The target, a sulfurase from an Actinomycetes bacterium: MPGRVEVLMVSLESGDEPTILESVEAITGRGLAGDRYLLDEPGPHSGDNITLIEREAYEHLAAEGLAVEEPLLRRNLVVTGIDLNDLVGRDFMIGPVQCRGSELCHPCHYIESLTHPGVLKALVMRGGLRAEIVSGGIINVGDEIVPSPTTRPPIA

The starting 91-residue minibinder: MSRERRLEKAEAFGDQIHVLLGSPDASPEELKRVLRHIREAYERNPEDATDESIEIMKKAYNRAVREFEVSPEKRRLAEEFFRELERKYRR

Modelled complex:
Amino acid sequence: MPGRVEVLMVSLESGDEPTILESVEAITGRGLAGDRYLLDEPGPHSGDNITLIEREAYEHLAAEGLAVEEPLLRRNLVVTGIDLNDLVGRDFMIGPVQCRGSELCHPCHYIESLTHPGVLKALVMRGGLRAEIVSGGIINVGDEIVPSPTTRPPIA
Amino acid sequence: MSRERRLEKAEAFGDQIHVLLGSPDASPEELKRVLRHIREAYERNPEDATDESIEIMKKAYNRAVREFEVSPEKRRLAEEFFRELERKYRR
């Protein structure tokens, strides 16, 4: 079964509470409309255009007694039913939007200081994925997330 | 990647190494997986593997070894990882 977008959120300025949306424009090479990380133009940082995290990571935290509310980690997309770690270096679709996984998101001690002792360890390899928007479009809550078919990583 | 973002990345990698070395219930296999992903991240973006970045991660390793009883297998994996990084990126 394909993965699914469960929550969309953006933050307009540093420190703002994230705004939960039903849909968002994904802009090729730049990021999400209304998000503070939106680039003025595509460039070396386009691999940071969007961030995703599995809802299963939050379920794991809760099972460890370390429950955290989803907006606190400030990922743009909360998704289910897909292994984001497998998408590093790989093309995938979010609804009509084509993305390429760039690298894993890294939990840090700052996030642990805002939550519970032990969250940093619990999120190792569960912190989410950063991705580039290769071809933009509109992302909606409920859109499918599908890895592109490939048997080998692309050669640069 | 700006210097600031590059250093934040190295700090996060160091934090991951530190926590896995200090957690008795984290297996050597978990450490090996994380080290592989760090290695691959620098292979994709070798300009990020500066002396400053490597030193940040080594300091995190050294803190863990001072603070915890790190298993011989985990110590060996981490030391091999740092030797590989230094050989490949520090000249």
């Amino acid at each position: 079964m394909p993965g699914r977008v469960e929550v969309l959120m953006v933050s307009l300025e540093s420190g703002d509470e994230p705004t939960i949306l039903e849909s968002v424009e994904a802009i090729t090479g730049r990021g999400l409309a209304g998000d503070r990380y939106l680039l003025d133009e595509p460039g070396p940082h386009s691999g940071d255009n969007i961030t995703l995290i599995e809802r299963e990571a939050y379920e794991h935290l809760a099972a460890e007694g370390l429950a955290v509310e989803e907006p606190l980690l400030r990922r743009n997309l909360v998704v289910t039913g897909i292994d984001l770690n497998d998408l590093v270096g790989r093309d995938f679709m979010i609804g009509p939007v084509q993305c390429r996984g760039s690298e894993l998101c890294h939990p840090c001690h700052y996030i642990e200081s805002l939550t519970h002792p032990g969250v940093l360890k619990a999120l190792v390899m569960r912190g989410g994925l950063r991705a580039e928007i290769v071809s933009g479009g509109i992302i909606n809550v409920g859109d499918e997330i599908v890895p592109s078919p490939t048997t080998r990583p692309p050669i640069a | 990647m700006s210097r600031e973002r590059r250093l934040e990345k190295a700090e996060a990698f160091g934090d991951q190494i530190h926590v896995l070395l200090g957690s008795p219930d984290a297996s050597p296999e978990e450490l090996k997986r994380v080290l592989r992903h760090i290695r691959e991240a620098y292979e994709r973006n070798p300009e990020d593997a500066t002396d400053e970045s490597i030193e940040i991660m080594k300091k995190a390793y050294n803190r863990a070894v001072r603070e915890f009883e790190v298993s011989p297998e985990k110590r060996r994996l981490a030391e091999e990882f740092f030797r590989e990084l230094e050989r490949k990126y520090r000249r």

The site centered on the target's stretch from S102 to H109, flanked by a helix carrying K121, a loop carrying V124 and M125, and a charged patch around D48 and R130. The binder faced it with helices 1 and 2. All structures and outcomes here were computed from models of the interface, and none was measured.

## Mutant 1: D15N and H37N

Binder D15, in helix 1, hydrogen-bonded to target H109, while H37, in helix 2, lay against target L104 and M125. The double replacement compromised predicted affinity. The mutant could not be placed reliably, so neither change could be blamed alone, and the starting design remained the running best.

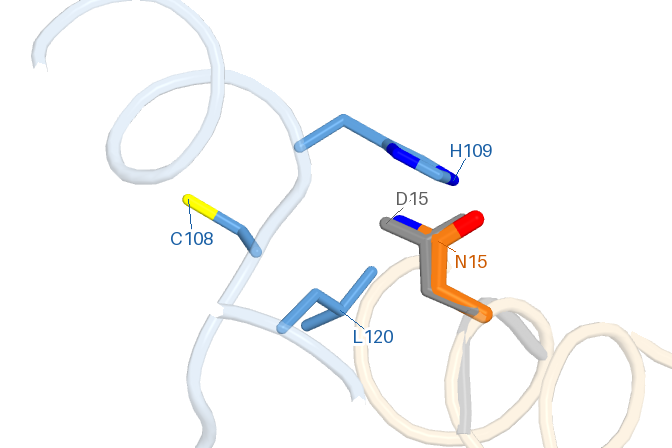
D15N, overlaid on the earlier design's pose near target C108, H109 and L120, with the old side chain gray, the new one orange and target residues blue. These views use one predicted model apiece and draw its polar contacts as dashes; the text counts only contacts that most of the models share.

## Mutant 2: K9A and Q16D

In helix 1, K9 formed a salt bridge with target E103, and Q16 hydrogen-bonded to target H106. In predicted binding, the advantage went to the running best. The mutant's position was uncertain, but trading a positive charge for a negative one may have suited this partly acidic site poorly.

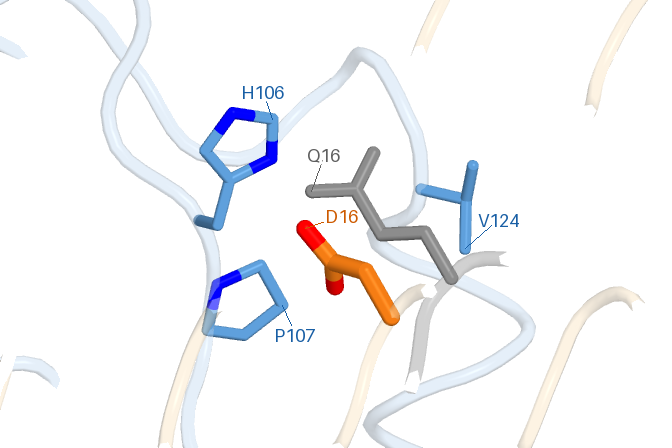
Q16D near target H106, P107 and V124.

## Mutant 3: E40Q and M57L

Neither E40 in helix 2 nor M57 in helix 3 touched the target consistently. Under these replacements, predicted affinity moved upward, and both were carried forward. The new side chains also made no lasting contact. Elsewhere, binder R44 settled against target S102, and N45 hydrogen-bonded to the backbone of target P44. The benefit was presumably indirect and could not be assigned to either replacement.

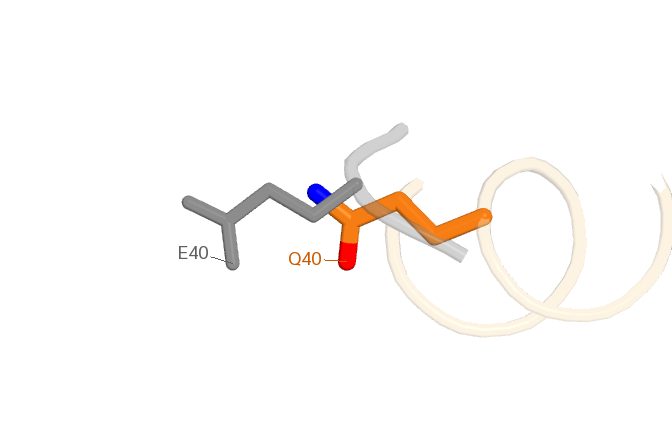
E40Q, with no target residue close enough to be drawn.

## Mutant 4: Q16N

Binder Q16 now rested on target H106 and hydrogen-bonded to the backbone of P107. With Q16N, the computed verdict was a large improvement, making this the running best. Asparagine kept the hydrogen bond and lay against P107 itself, while binder L20 reached target K121, although N45 lost its bond to target P44. The same amide on a shorter side chain probably let helix 1 sit more snugly.

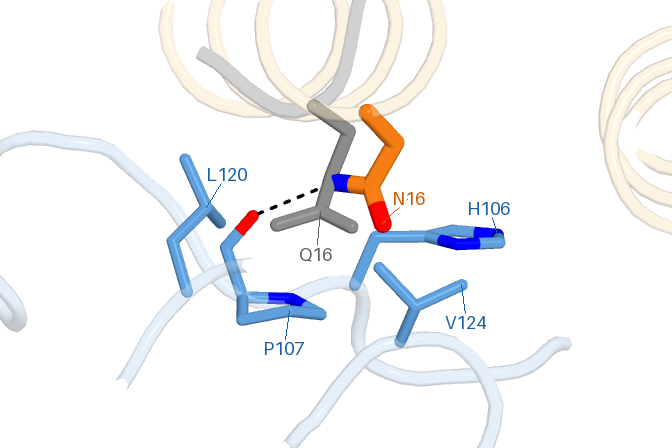
Q16N among target H106, P107, L120 and V124.

## Mutant 5: H37R

Binder H37 lay against target L104 and M125. H37R brought a large loss in predicted affinity. Arginine touched the same residues, but binder R5 lost contact with target Y37, and K9 lost its salt bridge to target D48. A long, charged side chain may have fitted this hydrophobic patch less well than a compact ring, shifting the binder.

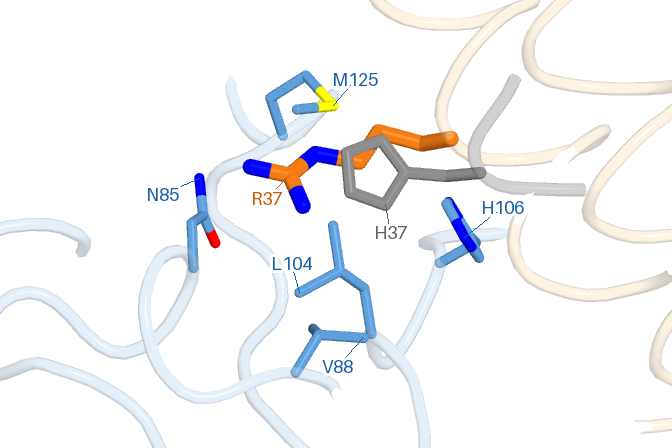
H37R near target N85, V88, L104, H106 and M125.

## Mutant 6: M1F and A41M

The binder's terminal M1 grazed target Y37, and A41 in helix 2 sat against target E103. These replacements yielded a binder predicted to grip far less firmly than the running best. F1 only brushed target H45, and M41 still met E103, but K9 came away from target R130 and L20 from target K121. Extra bulk at 41 may have pushed the partners apart, though that replacement was never tested alone.

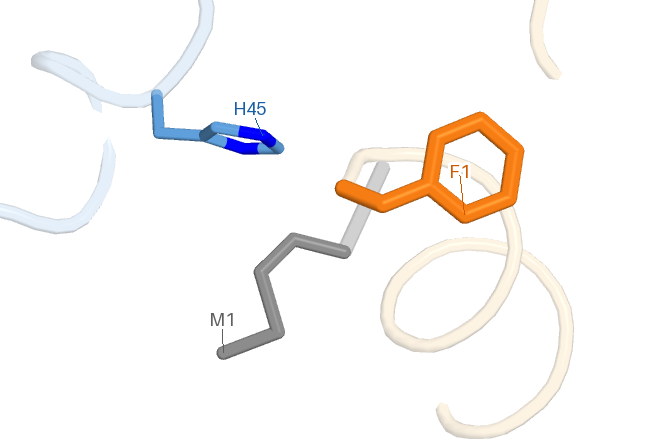
M1F beside target H45, with the old binder overlaid on the new pose.

## Mutant 7: A12R

Binder A12, in helix 1, sat against target H106. A12R severely compromised predicted affinity, and no dependable binding arrangement emerged. A spot that suited a methyl group probably had no room for arginine.

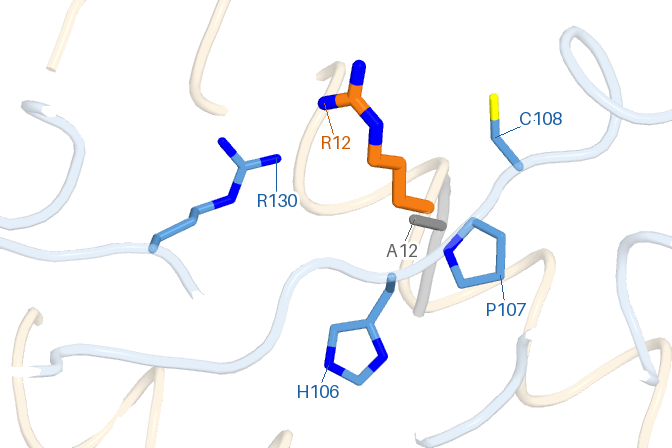
A12R near target H106, P107, C108 and R130.

## Mutant 8: K9Q and D15N

Binder K9 formed salt bridges with target D48 and E103, despite lying near the positive R130. D15 touched target C108 and H109 and hydrogen-bonded to the H109 backbone. The predicted advantage went to the running best by a wide margin, and the mutant's placement was unclear. Neutral amides can hydrogen-bond but cannot form salt bridges, so lost charge was a plausible cause, although the two effects could not be separated.

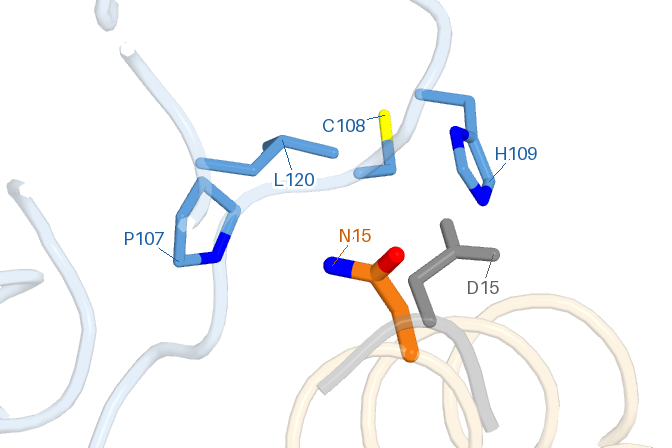
D15N near target P107, C108, H109 and L120.

## Mutant 9: K9P and N16Y

Binder K9 paired with target D48 and E103, and N16 held the backbone of target P107. Under K9P and N16Y, predicted affinity moved sharply downward, leaving no trustworthy pose. Either could have been responsible: proline removes the charge and disrupts helices, while tyrosine is much bulkier than asparagine.

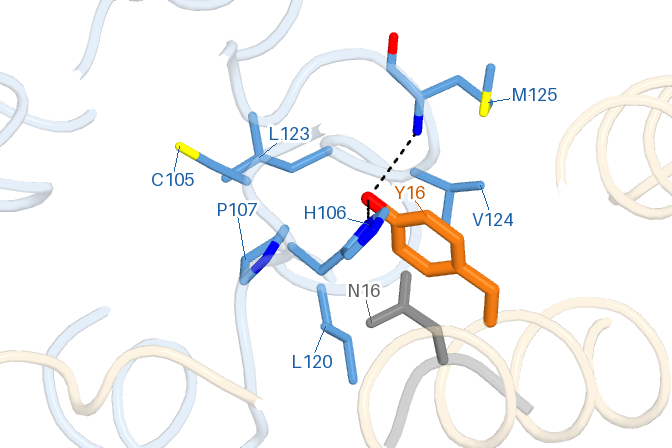
N16Y amid target C105, H106, P107, L120, L123, V124 and M125.

## Mutant 10: A12S

The methyl group of binder A12 touched target H106. With A12S, the computed verdict was impairment. Serine kept that contact and added a hydrogen bond to the H106 backbone, but binder N16 shifted its packing from P107 to H106. Together with A12R, this suggested a tight spot where even a hydroxyl could cost more than its hydrogen bond returned.

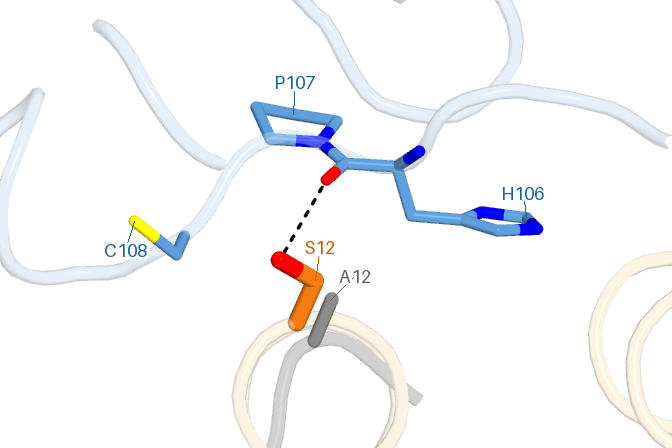
A12S beside target H106, P107 and C108.

## Mutant 11: R33H

Binder R33, in helix 2, made only glancing contact with target M125. R33H brought a loss in predicted affinity. Histidine pressed more fully against M125, but binder A41 lost contact with target E103, and K9 with target R130. The local gain may have tilted the binder away from the other end of the site.

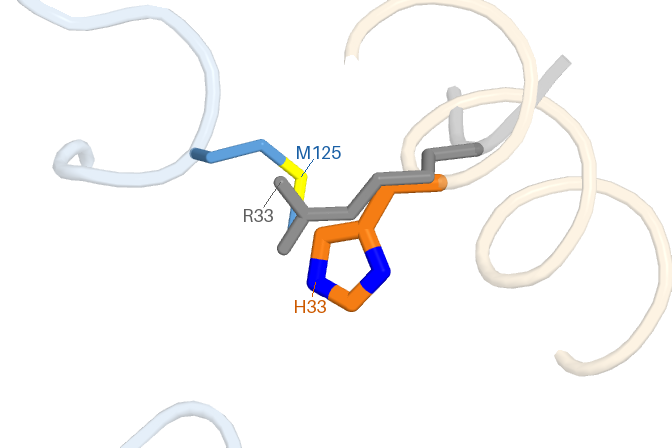
R33H beside target M125.

## Mutant 12: F13A and N16R

Binder F13, in helix 1, leaned on target H106, and N16 bonded to the backbone of target P107. This mutant was predicted to grip far less firmly than the running best, and its docking was unresolved. Losing the aromatic ring, crowding position 16, or both could have accounted for it.

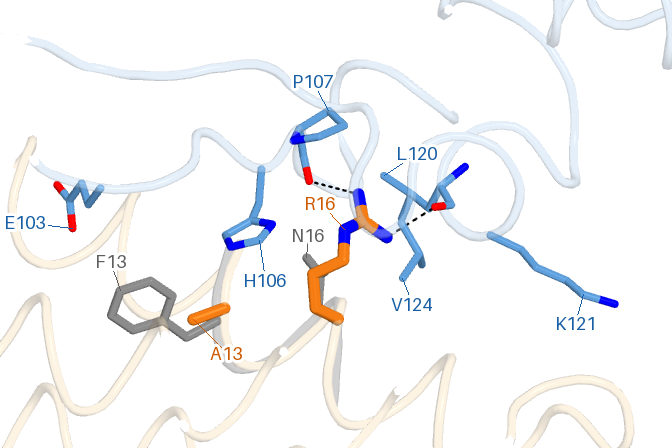
N16R and F13A near target E103, H106, P107, L120, K121 and V124.

## Mutant 13: V19A

Binder V19, in helix 1, nestled against target L120 and K121. V19A greatly compromised predicted affinity. Alanine scarcely reached L120, and the distant K9 lost its salt bridge to target D48. Valine's branched side chain probably filled a hydrophobic gap and steadied the whole helix on the target.

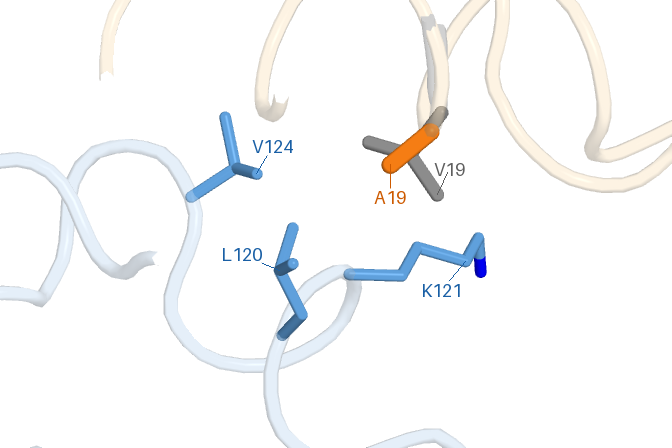
V19A near target L120, K121 and V124.

## Mutant 14: R44I

Binder R44, in helix 2, lay along target S102 and hydrogen-bonded to its backbone. In predicted binding, the running best had a large advantage over R44I. Isoleucine only skimmed S102, and binder L20 lost contact with target K121. The exposed strand backbone seemed to favor a long hydrogen-bond donor over a shorter hydrocarbon.

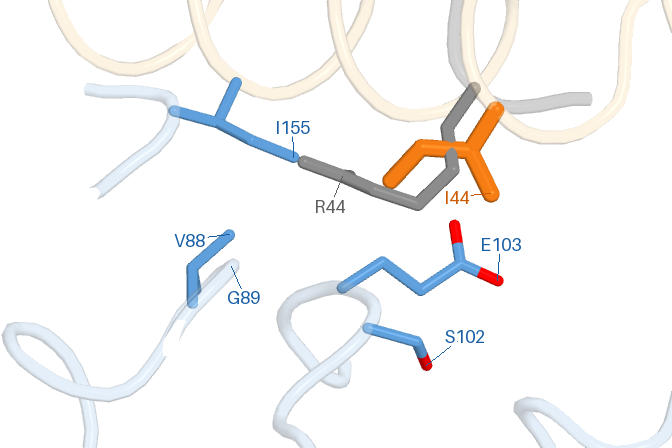
R44I near target V88, G89, S102, E103 and I155.

## Mutant 15: D48R

The binder's own D48, in the loop after helix 2, lightly touched target H45. Under D48R, predicted affinity moved upward, and the mutant became the running best. Arginine formed a salt bridge with target E103, while the backbone of binder S2 hydrogen-bonded to H45 and R5 came to rest against it. Reversing the charge likely let this loop complement the nearby acid.

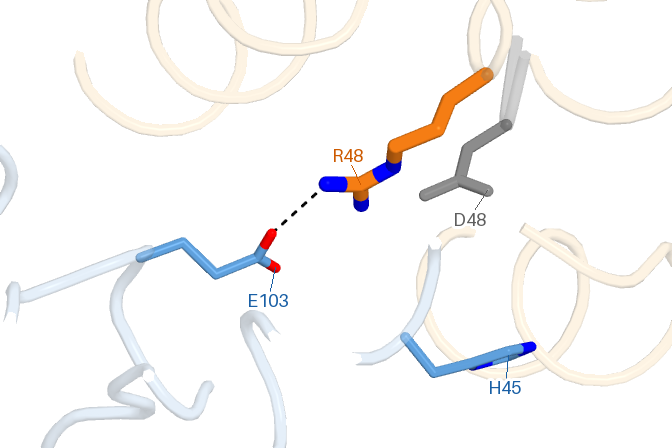
D48R with target H45 and E103.

## Mutant 16: D25E and V34Y

Binder D25, in the loop after helix 1, just reached target K121, and V34 in helix 2 touched target M125. With both replaced, the computed verdict was severe impairment. E25 formed a salt bridge with K121, and Y34 hydrogen-bonded to target H106 while keeping contact with M125. However, binder S2 lost its bond to target H45, and D15 left target C108. The tyrosine's bulk may have displaced helix 1, but its effect was not isolated.

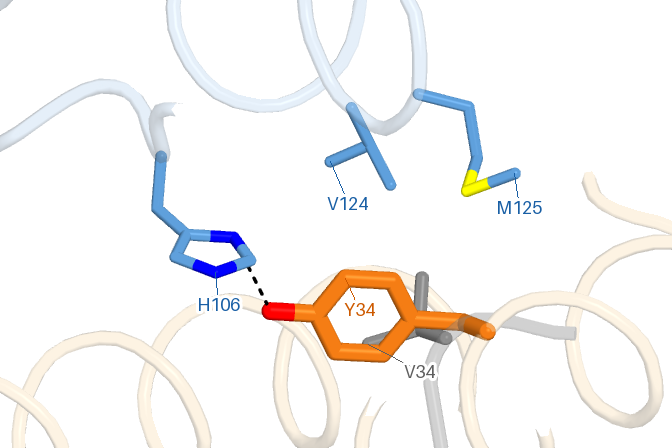
V34Y near target H106, V124 and M125.

## The resulting design

The overall best was mutant 15, carrying Q16N, E40Q, D48R and M57L. Its interface was modelled with confidence, and its predicted binding was far better than at the start.

Its sequence: MSRERRLEKAEAFGDNIHVLLGSPDASPEELKRVLRHIRQAYERNPERATDESIEILKKAYNRAVREFEVSPEKRRLAEEFFRELERKYRR

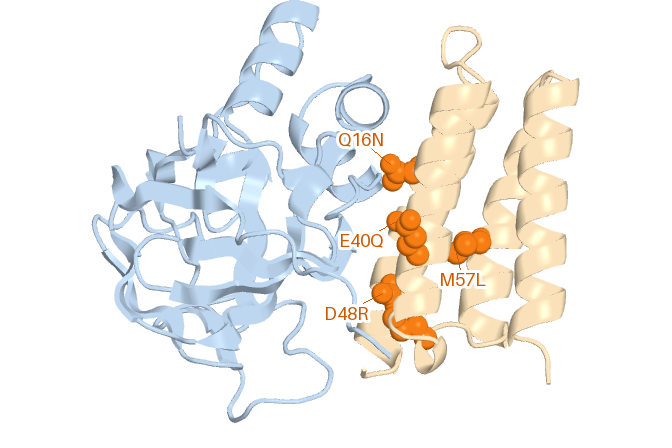
The final complex, with the target pale blue, the binder pale orange and side chains that differ from the start as orange spheres.

## What the target wants

At the center, the predictions favored a close fit to target H106 and P107: alanine at binder position 12 and a short amide at 16. They favored valine at 19 against target L120 and K121, and histidine at 37 against L104 and M125. F13, D15, L20 and V34 completed this surface, though none was changed alone.

Toward the acidic side, the predictions favored positive residues. R48 paired with target E103, and R5 and K9 also made salt bridges, though their individual worth was not isolated. Arginine was preferred to histidine at 33 and to isoleucine at 44, even though R44's contact with target S102 was not evident in the final model.

The predictions disfavored enlarging position 12, shrinking 19 and placing arginine at 37. They also argued against valuing a new contact in isolation, since several mutants gained one, lost contacts elsewhere and were expected to bind less well.